# Shaping a minibinder against a Wellingtonvirus DUF488 protein

A tryptophan marks one edge of the binding site on this DUF488 domain-containing protein from Wellingtonvirus. The rest is mostly helices and loops bearing hydrophobic and charged side chains. The structures and binding effects described here all came from computation, not experiment.

Target sequence: MSTLRVYTIQMGKWRKAVDMGIPLLNITIKSGEAIFAPDWDFLMTYKDSAKGPEDEAAYTQAYAAKINRKLKEFPNKFSDIFNNSEIALACYCAEGKFCHRHLFVKVLKQLGTQLNIHVEYVGEIN

Starting binder, 78 residues: SSEAMKGMSVREKLDYLIENVPNFVENIMQSLITNAGETRDEMRERRARLSPAEAAEADFLEGFGEAIETGHAKEFLQ

Computed backbone of the complex, before any changes:
């Protein structure tokens, strides 16, 4: 069974991934792979909210709905991720804040289970 | 089935699952939705481990990154 090791990183710290030799997957709306990023509408709804559990659930539902569509439309974009032995998922959110990069780690874990690939979340690069 | 996918590439396996397993993508996304509270708890735990200086740096870098993406970087740095 092959393994994909996944890190998360804040985009402003990108050089730390380079120094570690870990390929960076930029999952931001404008500068990155927009397929894996949130859409502006539900991102701004969350950013303008109280950011409580119900707001996080609503954000998660919206993100899941987007990724549902994108996985069906562009399955090769998702399968290509598994051609790596390790990868760092980058977005702007501060460490510890609720963020789609951590939701995407869970998407990769679920896909990996079905593809017989072990996905290990190693942690946030600081 | 795993027997039908023997010898397939990762891309071929994903295509096969999407085409042949009813609600494959929906079930993956439902698992994400069901476990949203776990994600929240994990993130809170990670935030609690940061020193005040680490948290301030992370918050600054977040604000700067958002300003860049919205075209407001100059205003943020004032």
């Amino acid at each position: 069974m092959s393994t994909l090791r996944v890190y998360t990183i804040q985009m402003g710290k990108w050089r730390k991934a380079v120094d570690m030799g870990i390929p960076l997957l930029n999952i931001t709306i404008k500068s990155g792979e927009a397929i894996f990023a949130p859409d502006w509408d539900f991102l701004m709804t969350y950013k303008d909210s109280a950011k409580g559990p119900e707001d996080e659930a609503a954000y998660t539902q919206a993100y899941a709905a987007k990724i549902n569509r994108k996985l069906k439309e562009f399955p090769n974009k998702f399968s290509d991720i598994f051609n790596n032995s390790e990868i760092a998922l980058a977005c702007y959110c501060a460490e510890g804040k609720f963020c789609h990069r951590h939701l995407f780690v869970k998407v990769l874990k679920q896909l990996g289970t079905q593809l017989n690939i072990h996905v290990e979340y190693v942690g946030e690069i600081n | 089935s795993s027997e039908a996918m023997k010898g397939m590439s990762v891309r071929e396996k994903l295509d096969y699952l999407i085409e042949n397993v009813p609600n494959f993508v929906e079930n993956i996304m439902q698992s994400l939705i069901t476990n949203a509270g776990e994600t929240r708890d994990e993130m809170r735990e990670r935030r609690a481990r940061l020193s005040p200086a680490e948290a301030a740096e992370a918050d600054f870098l977040e604000g700067f990154g958002e300003a860049i993406e919205t075209g407001h970087a100059k205003e943020f740095l004032q």

Each step made substitutions in the baseline, the best binder so far, and was compared with it.

## Step 1: R11E/I18K/V25I/L32Y

The interface after R11E/I18K/V25I/L32Y was predicted to be far less stable. The binder's Glu11 only grazed the target's Asn76, Lys18 lost the target's Leu71, and Tyr32 lost its Ala64 and Leu103. Poorer hydrophobic packing may be responsible, though no substitution could be singled out.

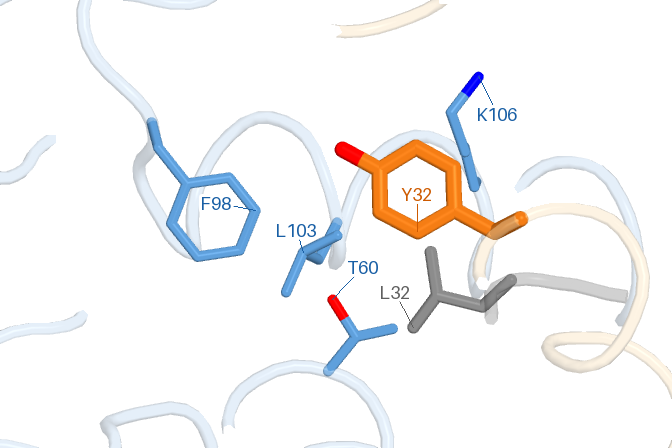
L32Y near Thr60, Leu103 and Lys106, with the old binder overlaid on the new pose (old side chain gray, new orange, target residues blue). Dashes in these pictures mark polar contacts in a single prediction; the description keeps to bonds found in a majority of the models.

## Step 2: L50N

Predicted binding after L50N was weaker. The binder's loop residue Leu50 had packed against the target's Glu95, whereas asparagine hydrogen-bonded to it. An exposed hydrogen bond competes with water and may not have repaid the lost packing.

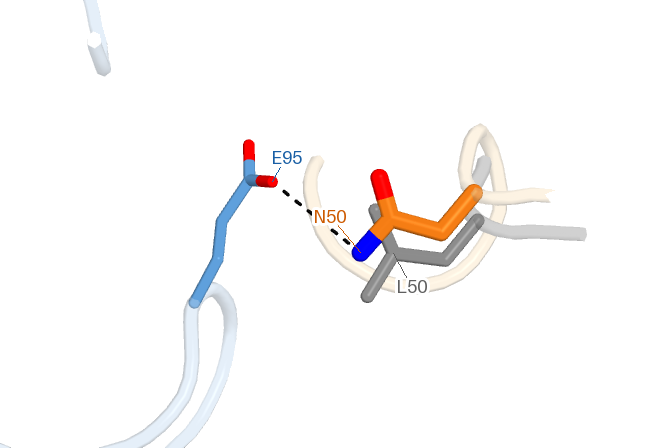
L50N beside the target's Glu95.

## Step 3: I33V/T39I/D59E

The I33V/T39I/D59E variant was expected to bind better and became the baseline. In the binder's second helix, Ile39 kept threonine's contacts with the target's Phe98, Leu103 and Lys106 and added His102. Val33 gave up the target's Ala64, and Glu59 preserved the salt bridge to its Lys97. Isoleucine plausibly suited the largely nonpolar patch, but was not tested alone.

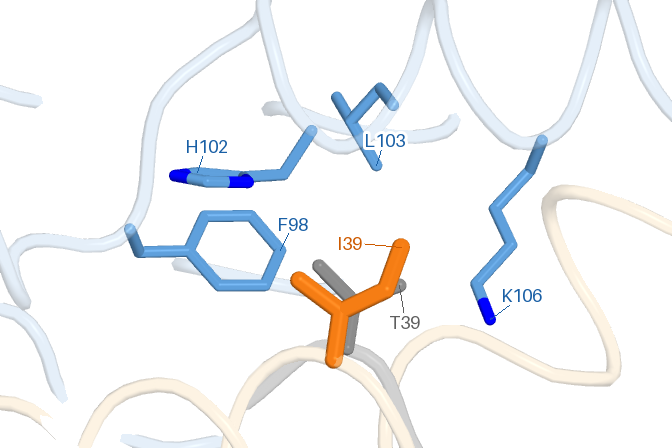
T39I among the target's Phe98, His102, Leu103 and Lys106.

## Step 4: M29R/I68Q/E69F

With M29R/I68Q/E69F, computed binding came out weaker. The binder's Arg29 lost methionine's packing on the target's Ile67 and Val107, and Phe69 could not keep the hydrogen bond to the target's Lys30 backbone. Binder position 68 had no lasting contact either way. The cause remained unresolved.

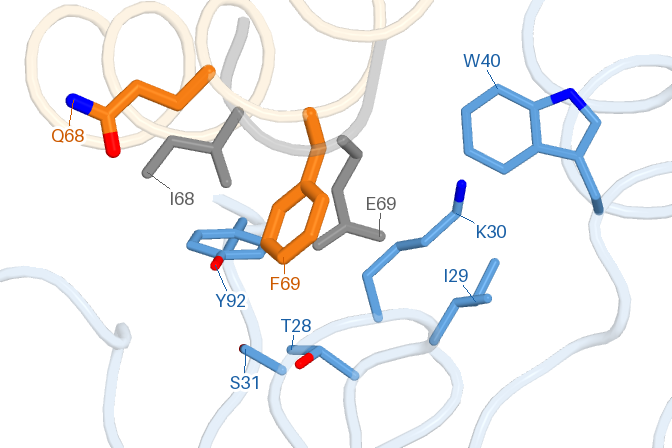
E69F and I68Q with the target's Lys30, Ser31, Trp40 and Tyr92.

## Step 5: L50K

L50K was a predicted regression. The binder's Lys50 packed on the target's Glu95, formed a salt bridge with it and hydrogen-bonded to its Asn126. These gains did not explain the outcome, but two polar replacements had now fared worse than leucine.

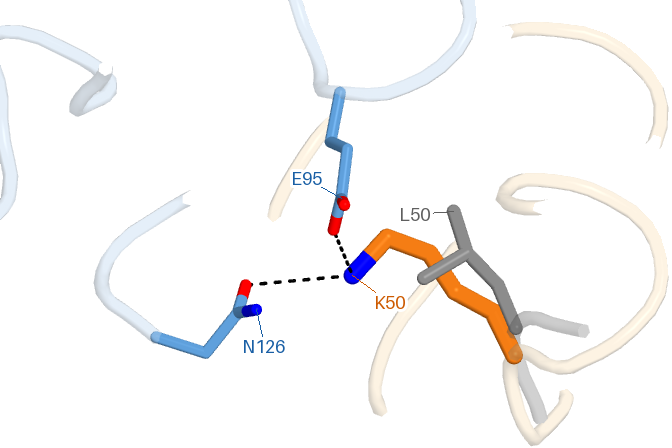
L50K with the target's Glu95 and Asn126.

## Step 6: L14K/E62D/E69L

The modelled interface after L14K/E62D/E69L was much less stable, and the pose shifted. The binder's Lys14 left the target's Leu71 and Pro75 for its polar Asp80 and Asn83. In the third helix, the shorter Asp62 no longer reached the target's Lys47 or Tyr92, while Leu69 lost the hydrogen bond to its Lys30 backbone. Disturbing both ends of the interface may have displaced the binder.

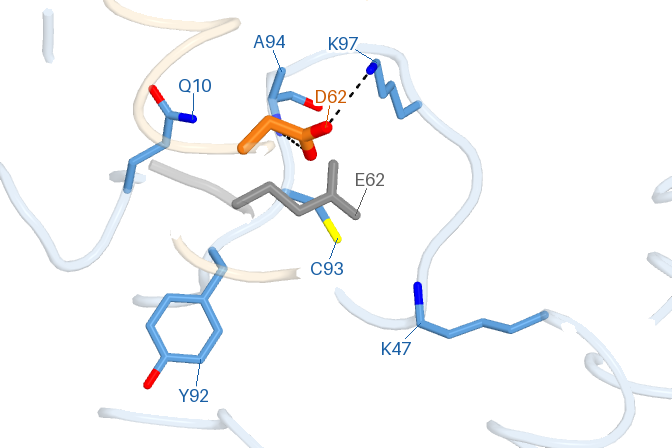
E62D near the target's Lys47, Tyr92 and Lys97.

## Step 7: L32T

Binding after L32T was predicted to be stronger, and the substitution was carried forward. Midway along the binder's second helix, leucine had touched the target's Ala64, Leu103 and Lys106, whereas threonine touched Lys106 and Val107. A smaller side chain may have let the helix seat more comfortably, which would also fit tyrosine's showing in step 1.

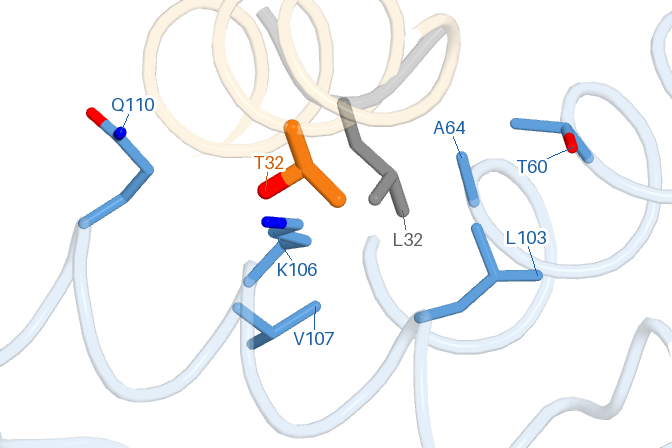
L32T amid the target's Ala64, Leu103, Lys106 and Val107.

## Step 8: V25T/M29E/M43V/R46M

The V25T/M29E/M43V/R46M variant was computed to bind better and became the baseline. The binder's Thr25 and Glu29 both gained hydrogen bonds to the target's Asn68, whose amide can donate and accept them. Val43 kept methionine's partners, and Met46 traded a hydrogen bond to the target's Tyr121 for packing on its His102, Tyr121 and Glu124. The credit belonged to the set.

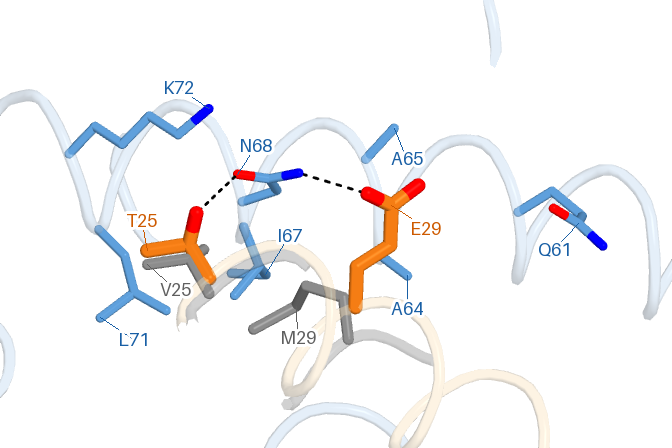
M29E and V25T with the target's Ala64, Asn68 and Leu71.

## Step 9: L17I/S31Q/E62M/E66D

With L17I/S31Q/E62M/E66D, modelled binding fell below the baseline. The binder's Ile17, Gln31 and Asp66 kept their partners. Its uncharged Met62, however, lost salt bridges to the target's Lys47 and Lys97, a hydrogen bond to the Ala94 backbone and packing on Tyr92, making it the likeliest cause.

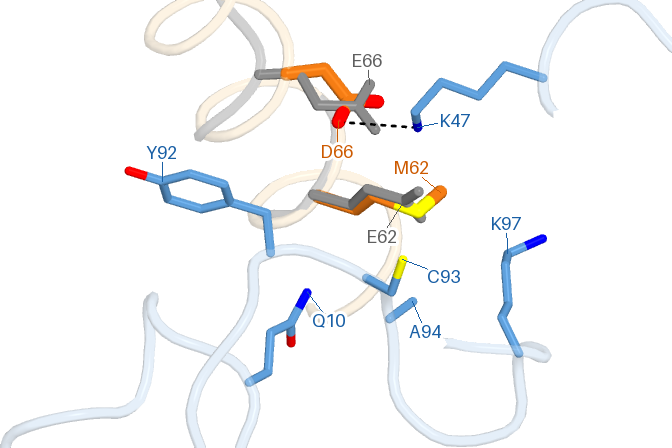
E62M and E66D near the target's Lys47, Ala94 and Lys97.

## Step 10: L14I/I28N/E29P

L14I/I28N/E29P was a large predicted regression, and the binder could not be placed reliably. Its Ile28 had packed on the target's Leu71, Gln110 and Leu111. A polar asparagine there, followed by a helix-breaking proline, may have undermined the second helix, but the new contacts were unknown.

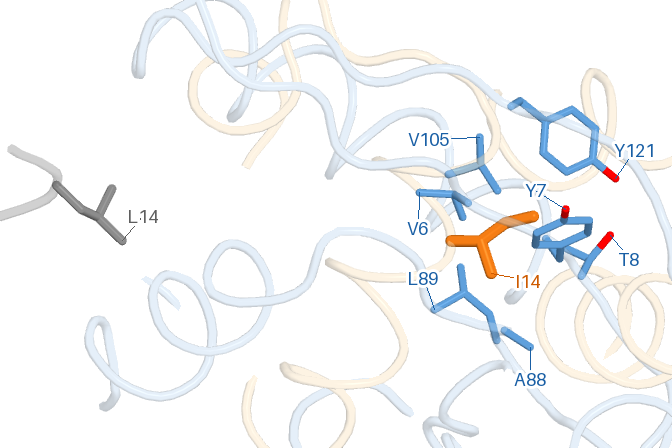
L14I with the variant overlaid on the earlier pose, showing target residues including Tyr7, Leu89 and Tyr121.

## Step 11: T70K

The interface after T70K was predicted to be about as stable as before. The binder's Thr70 had only brushed the target's Trp40, and the longer lysine packed against it. This peripheral contact apparently added little, and the baseline stayed.

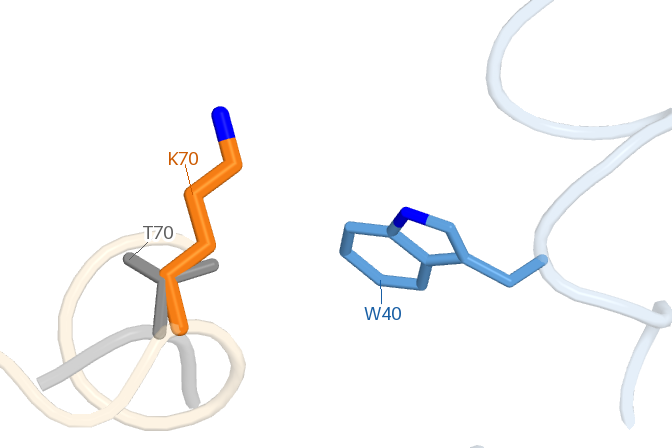
T70K beside the target's Trp40.

## Step 12: V43Y/L50N/A58Y

Computed binding after V43Y/L50N/A58Y was far weaker. The binder's Tyr43 reached the target's Phe98 as Ile39 lost it, and Tyr58 added hydrogen bonds to the target's Glu95 and Asn126. Asn50, already unfavorable alone, scarcely met that glutamate. The two rings may have crowded the interface despite their extra contacts.

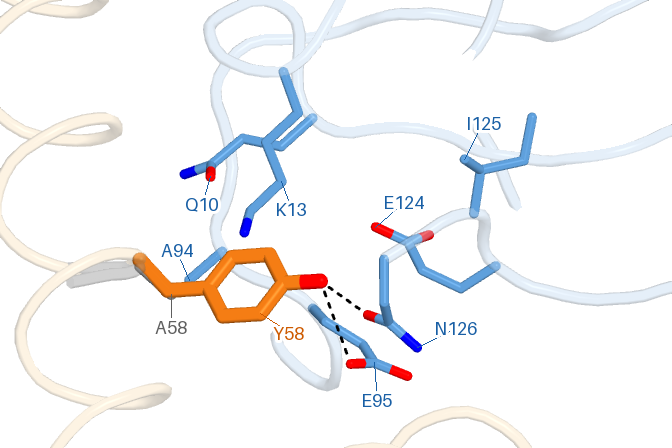
A58Y among the target's Gln10, Lys13, Glu95 and Asn126.

## Step 13: D15N

The D15N variant was expected to bind about the same. In the binder's first helix, asparagine turned glancing contacts into packing on the target's Pro75 and a hydrogen bond to its Asn76. These seemed to count for little, and Asp15 remained.

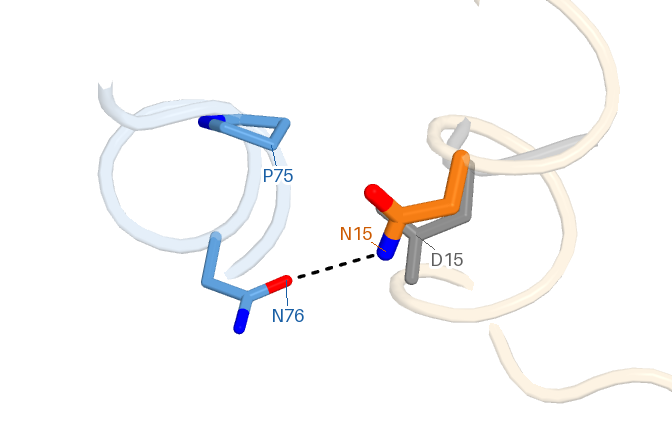
D15N with the target's Pro75 and Asn76.

## Step 14: I18V/E29R/S31N

With I18V/E29R/S31N, predicted binding roughly equalled the baseline, which was kept. The binder's Val18 loosened from the target's Pro75, Arg29 hydrogen-bonded to the target's Gln61 instead of Asn68, and Asn31 gained a hydrogen bond to its Gln110. Position 29 thus seemed able to tolerate either charge.

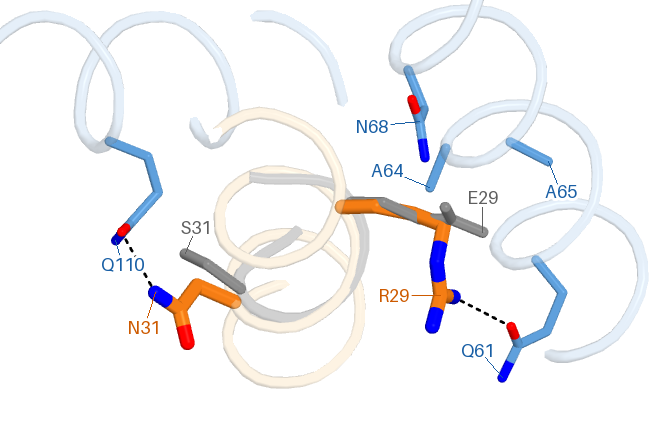
E29R and S31N near the target's Gln61, Asn68 and Gln110.

## Step 15: E69A

E69A brought essentially no predicted change and was not adopted. The binder's Ala69 lost hydrogen bonds to the backbone of the target's Lys30 and Ser31 but still touched its Tyr92. Those bonds appeared dispensable, so losing such bonding probably did not explain steps 4 and 6.

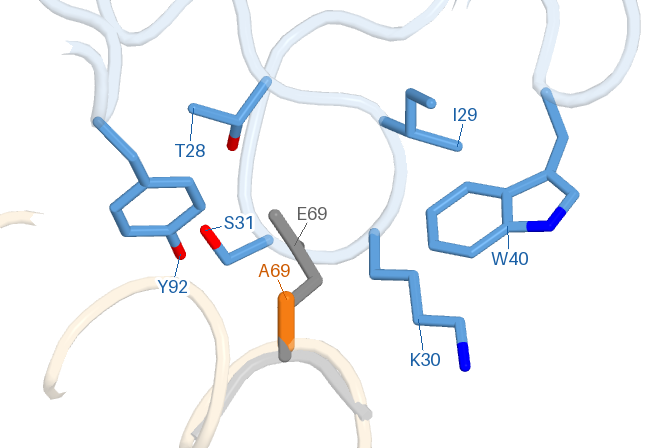
E69A near the target's Lys30, Ser31 and Tyr92.

## Step 16: I28F/I39T/V43I

The modelled interface after I28F/I39T/V43I was far less stable. The binder's Phe28 added the target's Val107 and Ile43 added its Phe98, but Thr39 lost Phe98 and Lys106. The binder's Phe24 also left the target's Leu111. Extra bulk at 28 and thinner packing at 39 could both have contributed.

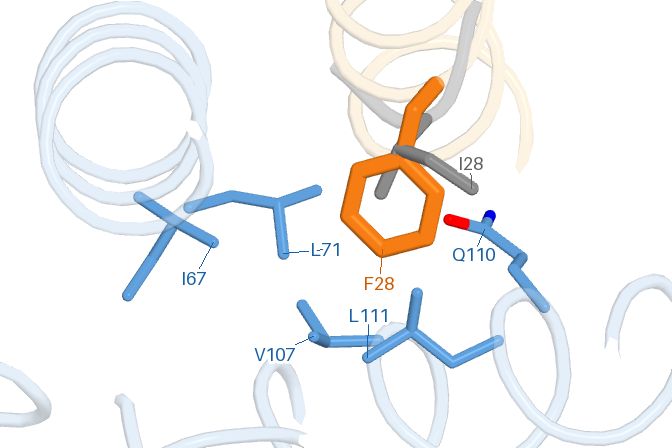
I28F among the target's Leu71, Val107, Gln110 and Leu111.

## Step 17: L17E/E62M/E66Y

Binding after L17E/E62M/E66Y was predicted to be weaker. The binder's Glu17 hardly touched the target's Gln114. Met62 again lost both salt bridges, and Tyr66 exchanged its predecessor's bridge to the target's Lys47 for packing on Tyr92. Leaving that lysine without an acidic partner was plausibly costly.

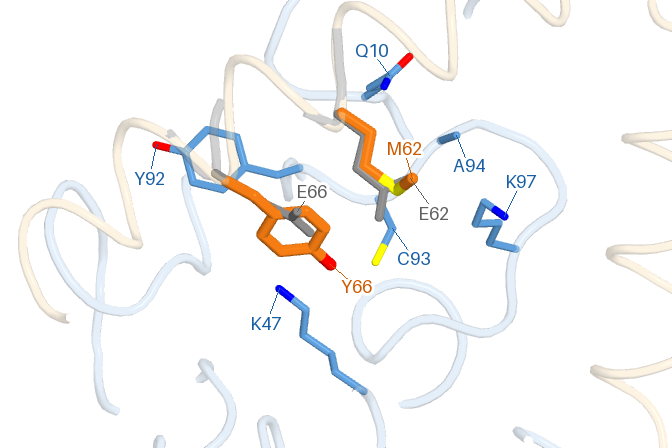
E62M and E66Y near the target's Lys47, Tyr92 and Lys97.

## Step 18: T32L/M46R/K74E

The T32L/M46R/K74E variant was computed to bind much worse. The binder's Leu32 regained the target's Leu103, Arg46 only skimmed the His102, Tyr121 and Glu124 surface that methionine had covered, and position 74 stayed out of steady contact. This agreed with the earlier preference for threonine at 32, though the other substitutions may have mattered too.

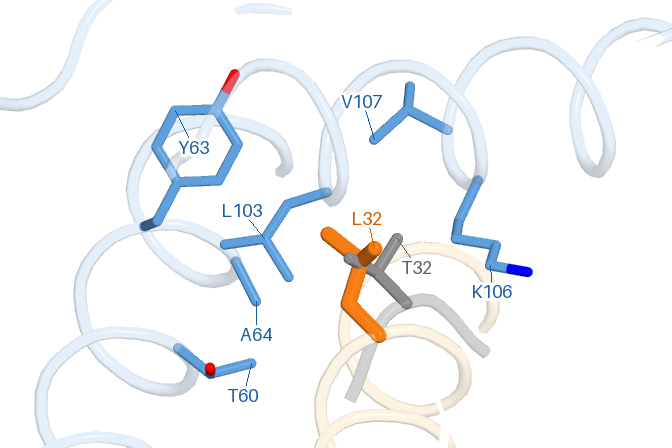
T32L amid the target's Ala64, Leu103 and Val107.

## Step 19: E26Q/E29L/I39S/M46L

With E26Q/E29L/I39S/M46L, predicted binding came out weaker. The binder's Gln26 lost the salt bridge to the target's Lys72, and Leu29 lost the hydrogen bond to its Asn68. Ser39 retained only the target's His102, and Leu46 only its Glu124. Any of these losses could have contributed.

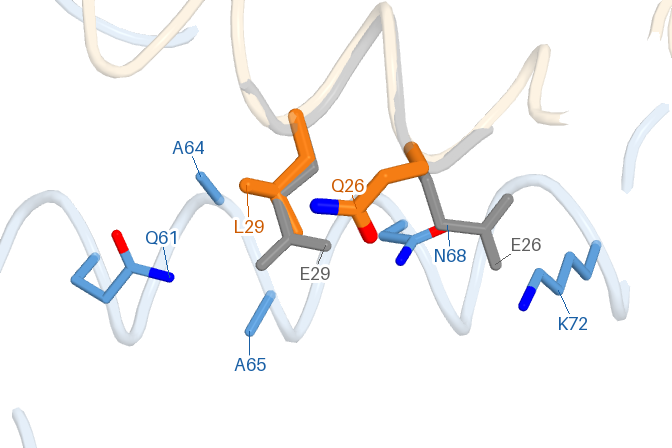
E29L and E26Q near the target's Ala64, Asn68 and Lys72.

## What this target wants from a binder

The best design came from step 8 and carried V25T/M29E/L32T/I33V/T39I/M43V/R46M/D59E. It was predicted to bind far better than the starting binder, with a confidently modelled interface.

Final binder: SSEAMKGMSVREKLDYLIENVPNFTENIEQSTVTNAGEIRDEVREMRARLSPAEAAEAEFLEGFGEAIETGHAKEFLQ

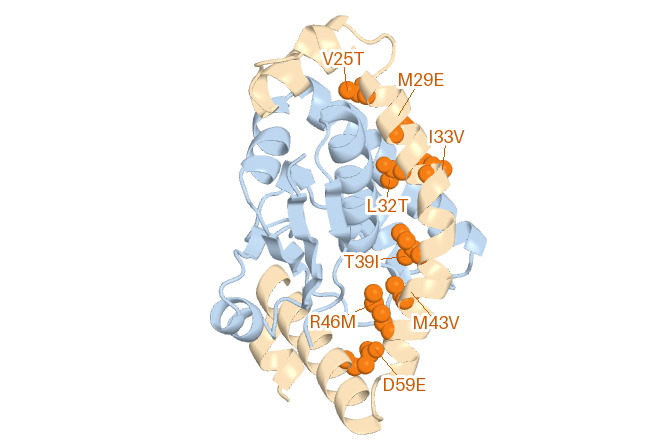
The final complex, with the target pale blue, the binder pale orange and side chains that differ from the start as orange spheres.

The predictions favored a hydrophobic face formed by the binder's Val10, Leu14, Phe24 and Ile28, lying against the target's Pro75, Phe82, Leu71 and Leu111. Along the second helix they favored a small threonine at 32, isoleucine at 39 against the target's Phe98 and Leu103, methionine at 46 over its Tyr121, and hydrogen-bonding side chains at 25 and 29 near its Asn68. Beyond that they favored leucine at 50 and acidic residues at 59, 62 and 66 facing the target's Lys47 and Lys97, especially a glutamate at 62 that reached both.

They disfavored polar replacements at 50, bulk at 32, shortening or neutralizing Glu62, and proline within the second helix. The changes tried singly at binder positions 15, 69 and 70 made little difference. Only the preferences at 32 and 50 rested on isolated substitutions, so the others are more tentative, and extra contacts alone were no guide to better predicted binding.